# Fitting a minibinder to a MerR-type helix-turn-helix domain

A surface that mixes arginines with nonpolar side chains poses a chemical problem: a partner must cover the greasy patches without stranding charges away from water. This site, on an HTH merR-type domain-containing protein, presented that problem to a helical minibinder of 64 residues.

Target sequence: MRTDGRQGAYMIGVVSRRYGIHPQTLRLYEKEGLLKPSRTEGKTRLYSEDDLERLEFILNLTRDLGVNLAGIEVILQLREQMHKIQGELERATRKLQAAGLDPSVSPTGLVKPVSRELRKPMR

Starting binder: PASGFTGDEYLAAWDQFVREEGVDLAEAARAAKVDGLSDEDNDDRDNALVMRPFDAFLERLLRQ

Modelled complex:
Amino acid sequence: MRTDGRQGAYMIGVVSRRYGIHPQTLRLYEKEGLLKPSRTEGKTRLYSEDDLERLEFILNLTRDLGVNLAGIEVILQLREQMHKIQGELERATRKLQAAGLDPSVSPTGLVKPVSRELRKPMR
Amino acid sequence: PASGFTGDEYLAAWDQFVREEGVDLAEAARAAKVDGLSDEDNDDRDNALVMRPFDAFLERLLRQ
């Protein structure tokens, strides 16, 4: 079930055969920054479980949706931004909880409960 | 082809290979001593040192 998660577990040949993808394409994805497998001291490329999830996402975009490489780059950047925002929200929530504040009961202390730009009143 | 290994079973077989054959991926790469090679050349080295033994391992599993 689990390899040592600190290191990548799967060589490029294993990944290529698992997903039916040519090694040149995997190298292209790394060169373009879409995947960043770890490297051993001998420069052996090792893919982790997280790298494989990311690869599966990329393959769904290209094989199922026909997204080209530039589109994949944009989509992955947006997903990263969403993950960053979610992480910041979680950290802010933990800080409020540690200070005895429940973020669910403090909406009036910061901002009114409405997000305005898409919900302008019709007056 | 002759592989009885689906995608997840293939990864499980690789994990078994690494554990049972005592493969140290970092040590195998260091033993090759290949500085300055391109990514493609490094991948070819790794295929020769590790992937061919892995294929032989899979063949043994299929015979059981």

All structures and outcomes here were predicted by computation, and none came from an assay.

At the start, binder helix 1 lay across target Y10, V14 and R18, helix 2 met target M11 and L46, and helix 3 offered acidic side chains to target R17, R27, R39 and R45. Each step edited the parent sequence, the best design up to then, and was judged against it.

## The middle of helix 3 and the flank of helix 1

Step 1 combined D to E at position 43 with D to R at position 46, and was predicted to be severely damaging. Binder D43 had formed salt bridges with target R27 and R45, while binder D46 had touched target M11 and hydrogen-bonded to target T44. The variant could not be placed reliably. An added positive charge near the target's arginines may have been repelled.

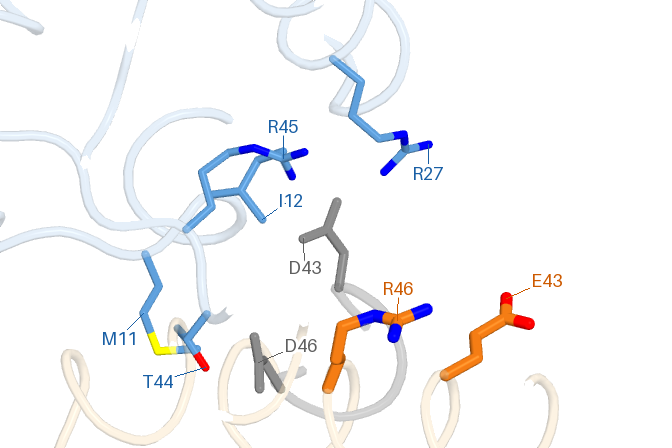
D to E at position 43 and D to R at position 46, overlaid on the parent's pose, with old side chains gray, new ones orange, and target M11, I12, R27, T44 and R45 blue. Each close-up shows one of several predicted models, with close polar atoms joined by dashes; the text follows the consensus of the predictions, so the two can differ.

Step 2 made D to R at position 15 and D to E at position 43, giving what was expected to be a much stronger binder. Binder D15 had only grazed target Y10, whereas R15 rested against it, hydrogen-bonded to it and formed a salt bridge with target E49. Binder E43 retained the aspartate's contacts with target I12, R27 and R45. The new contacts suggested a contribution from position 15, although neither edit was tested alone. Both entered the parent sequence.

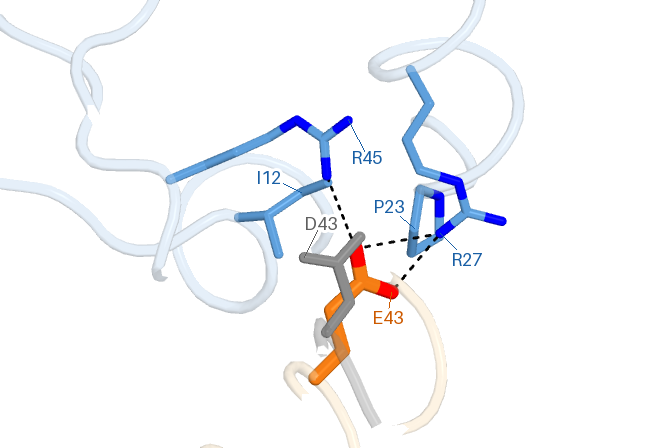
D to E at position 43, beside target I12, R27 and R45.

In step 3, R to P at position 15 was predicted to be tolerated, with no clear change. Proline still lay against target Y10 but lost the hydrogen bond and salt bridge, while binder D39 gained contact with target K43. The arginine's polar contacts therefore seemed dispensable, though the parent kept R15.

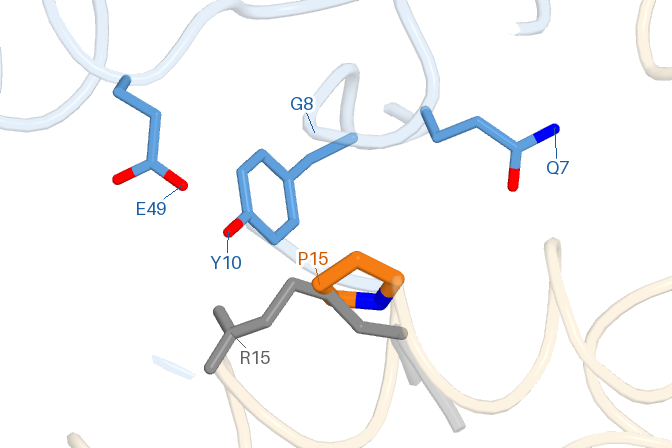
R to P at position 15, near target Y10 and E49.

Step 4 paired A to L at position 29 with E to F at position 43, and a far weaker binder was expected. Binder A29 had only skimmed target T40 and T44. No dependable complex emerged, plausibly because phenylalanine could not pair with target R27 and R45, though crowding by leucine was also possible.

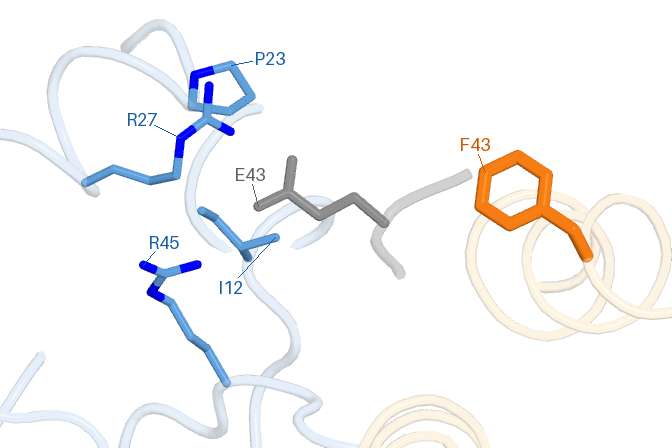
E to F at position 43, overlaid on the parent's pose near target I12, R27 and R45.

## Charged residues around the site

Step 5, D to H at position 8 with D to N at position 55, was predicted to be highly damaging. These aspartates had formed salt bridges with target R18 and R17, respectively, and the variant had no convincing placement. Charge pairing probably mattered at one or both positions.

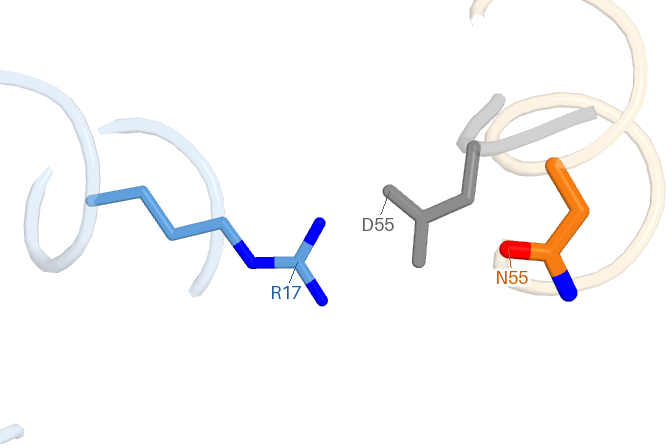
D to N at position 55, overlaid on the parent's pose beside target R17.

After step 6, E to D at position 40, the design was expected to be a much weaker binder. Binder E40 had leaned against target R27, and the variant could not be positioned with confidence. Since aspartate kept the charge but was one methylene shorter, reach or helix stability may have been at fault.

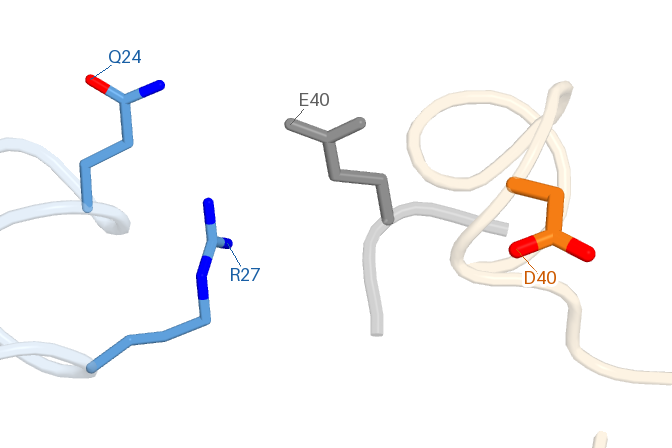
E to D at position 40, overlaid on the parent's pose near target Q24 and R27.

Step 7 joined R to T at position 30 with D to N at position 39, a pair predicted to be very damaging. In the parent, binder R30 had scarcely reached target E41 and binder D39 had lacked a steady partner. These contacts did not explain why no reliable complex formed.

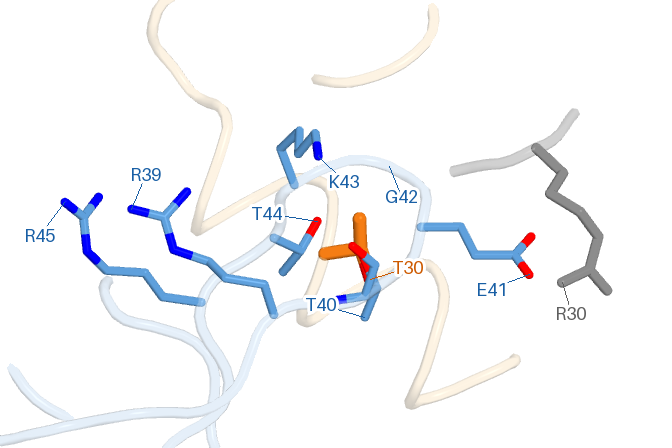
R to T at position 30, overlaid on the parent's pose along target R39 through R45.

Step 8 introduced D to H at position 39 and E to N at position 43, for an expected far weaker binder. Position 39 had no lasting contact before or after. Binder N43 merely brushed target R27, the glutamate's salt bridges were gone, and the binder shifted. Losing the charge at position 43 was a likely contributor.

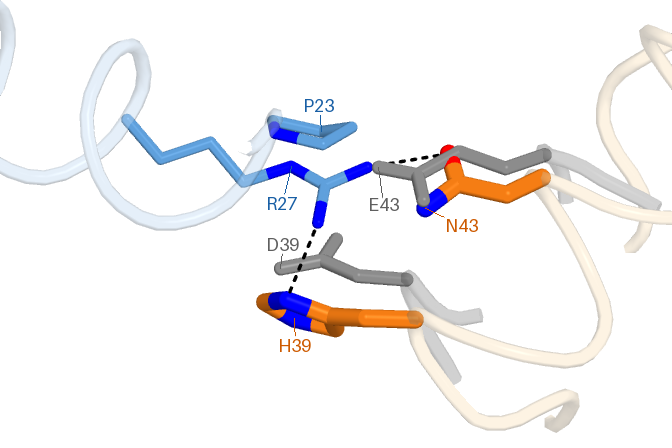
E to N at position 43 and D to H at position 39, with the old binder overlaid on the new pose near target P23 and R27.

## The surfaces around target M11 and R18

In step 9, V to Y at position 50 was predicted to be tolerated, leaving the design about level. Both side chains lay against target M11, which suggested room for a ring but little reward for it. The parent kept valine.

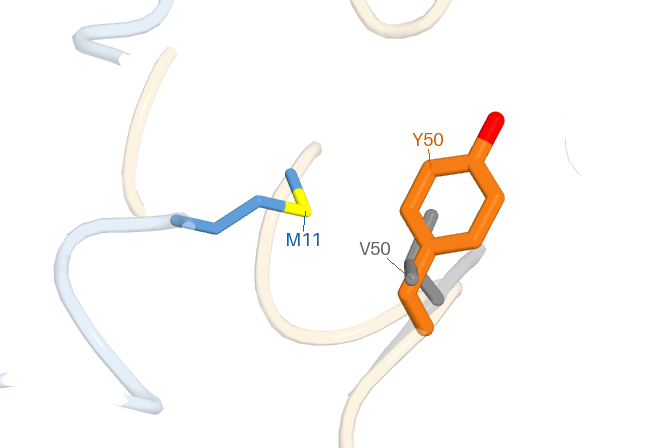
V to Y at position 50, beside target M11.

Step 10 brought L to E at position 25 and E to W at position 43, and the prediction was heavily damaging. Binder L25 had nestled against target M11 and L46, and binder E43 had paired with target R27 and R45. No trustworthy arrangement remained. A charge facing nonpolar groups, or a bulky neutral ring replacing an acid, could each have been responsible.

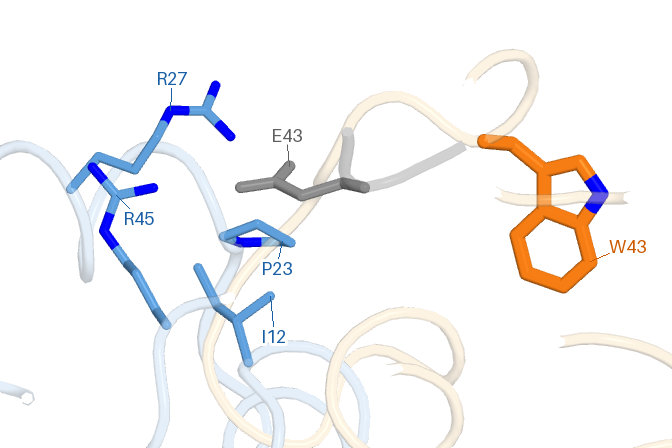
E to W at position 43, overlaid on the parent's pose near target I12, R27 and R45.

With G to K at position 7, the step 11 variant was expected to be a much weaker binder. The glycine backbone had hydrogen-bonded to target R18. Lysine instead lay along R18 and formed a salt bridge with target E56, but the binder moved, and its Y10, L11 and L25 lost contact with target R17, R18 and M11, respectively. The new ion pair apparently did not repay the disturbed fit.

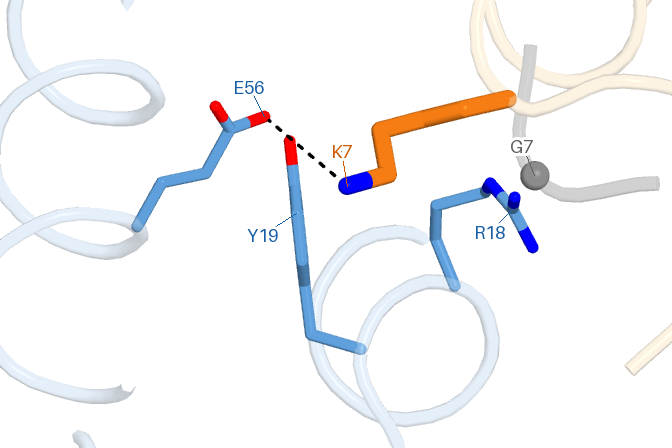
G to K at position 7, near target R18, Y19 and E56.

Step 12, D to A at position 46, was predicted to be advantageous. Aspartate had hydrogen-bonded to target T44, whereas alanine made only glancing contact with target M11 and T44. That bond may have been worth less than the cost of stripping water from a carboxylate. A46 joined R15 and E43 in the parent sequence.

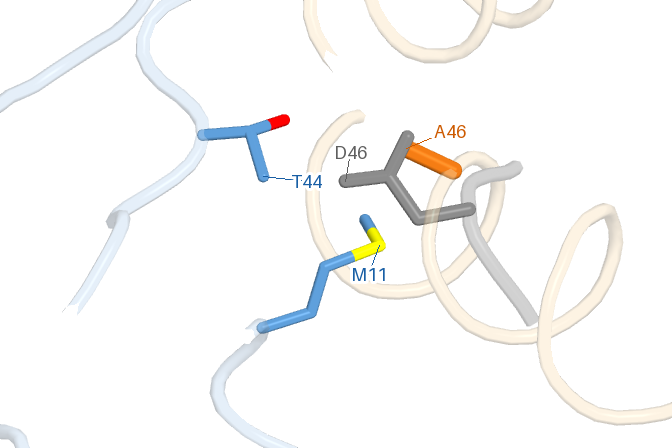
D to A at position 46, beside target M11 and T44.

Step 13 coupled L to Y at position 11 with E to K at position 43, and a far weaker binder was expected. Binder L11 had fitted among target Y10, R18 and L52. In this parent, binder E43 supplemented its salt bridges with a hydrogen bond to the backbone of target R45. The variant's placement was unreliable, perhaps because lysine repelled the arginines or tyrosine overfilled the leucine's space.

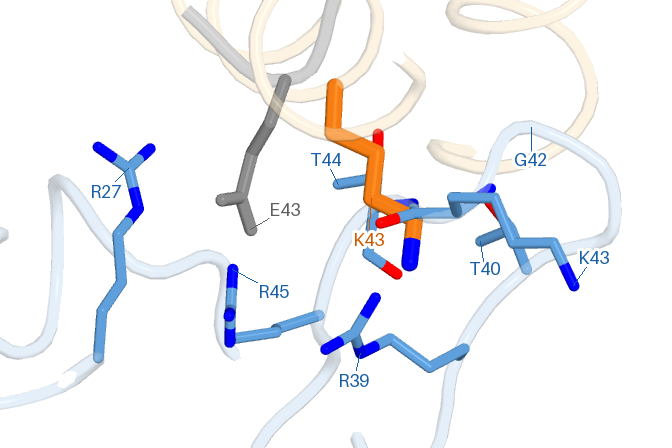
E to K at position 43, overlaid on the parent's pose near target R27, T44 and R45.

In step 14, D to L at position 8 was predicted to be severely damaging. Leucine touched target L52 and E53 but gave up the salt bridge to target R18. Some contacts appeared elsewhere, yet binder G7 lost its hydrogen bond to target R18, and binder Y10 left target V14 and R17. The aspartate thus seemed to help seat helix 1.

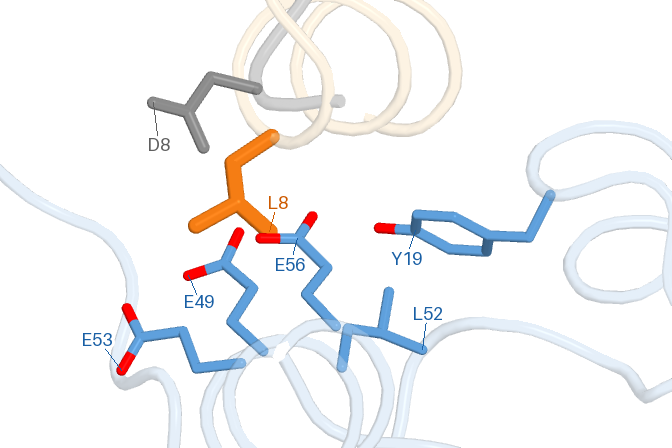
D to L at position 8, with the old binder overlaid on the new pose near target L52 and E53.

## The amino-terminal end and the acidic face of helix 3

Step 15, P to Q at position 1, was predicted to be tolerated, with essentially no change. Proline had hardly reached target R17 and glutamine found no regular partner, consistent with a peripheral loop position. The parent stayed as it was.

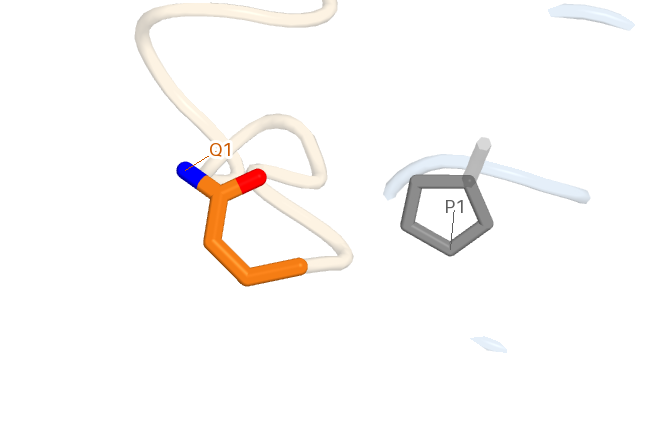
P to Q at position 1, with the old binder overlaid on the new pose and no target residue close enough to draw.

Step 16 combined D to L at position 8 with E to N at position 43, and the result was expected to be a much weaker binder. Binder L8 only grazed target R18, while binder N43 touched target T44 and hydrogen-bonded to the backbone of target K43. Salt bridges appeared from binder E40 to target R27 and R45, and from binder R30 to target E41, but apparently could not replace those lost.

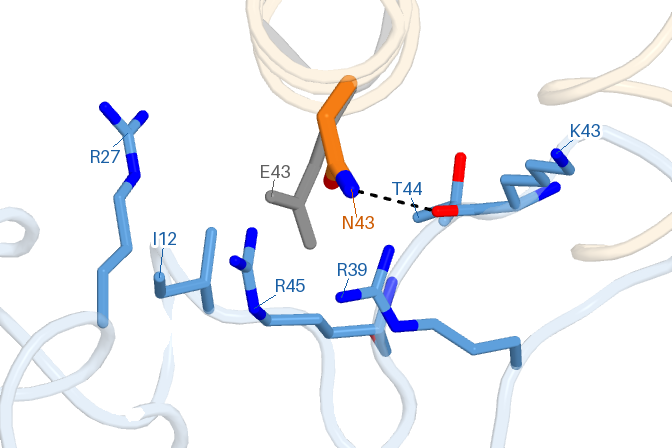
E to N at position 43, near target R27, K43, T44 and R45.

For step 17, D to E at position 39, the prediction was a tolerated edit with no clear gain. Glutamate kept the contact with target K43 and added a salt bridge to target R39, perhaps too exposed to water to help. It was not carried forward.

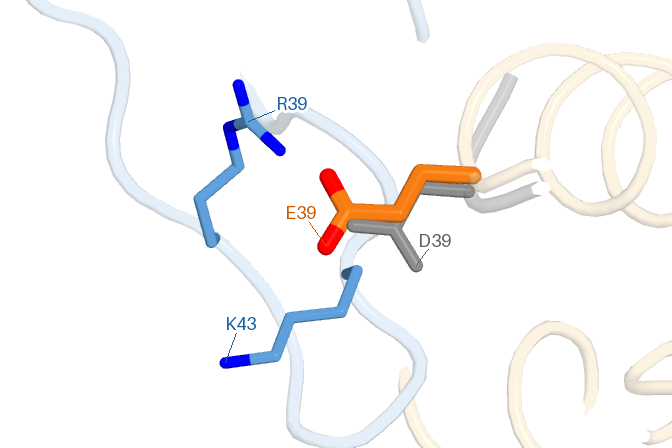
D to E at position 39, beside target R39 and K43.

## The whole interface

The best design came from step 12 and was expected to be a far stronger binder than the start. It carried D to R at position 15, D to E at position 43 and D to A at position 46.

Final binder: PASGFTGDEYLAAWRQFVREEGVDLAEAARAAKVDGLSDEDNEDRANALVMRPFDAFLERLLRQ

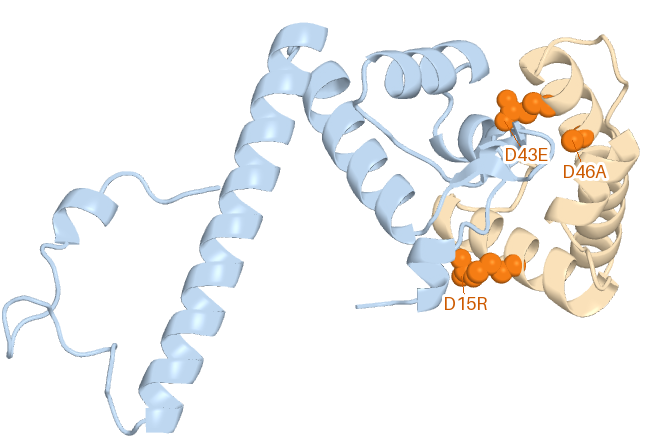
The final complex, with the target pale blue, the binder pale orange, and side chains differing from the start as orange spheres.

The predictions favored binder acids facing the target's arginines: D8 at R18, E40 at R27, E43 at R27 and R45, and D55 at R17. Single edits supported positions 8 and 40, whereas the evidence for 43 and 55 came from paired edits. They also favored glycine over lysine at binder position 7 and a small, neutral alanine at 46.

Binder Y10, L11, W14, L25, V50 and M51 supplied the modelled nonpolar contacts around target Y10, M11 and V14, although most were never varied alone. Binder positions 1, 15, 39 and 50 accepted glutamine, proline, glutamate and tyrosine, respectively. The predictions argued against removing or reversing the key negative charges, shortening binder E40, or gaining a salt bridge at the expense of the surrounding fit.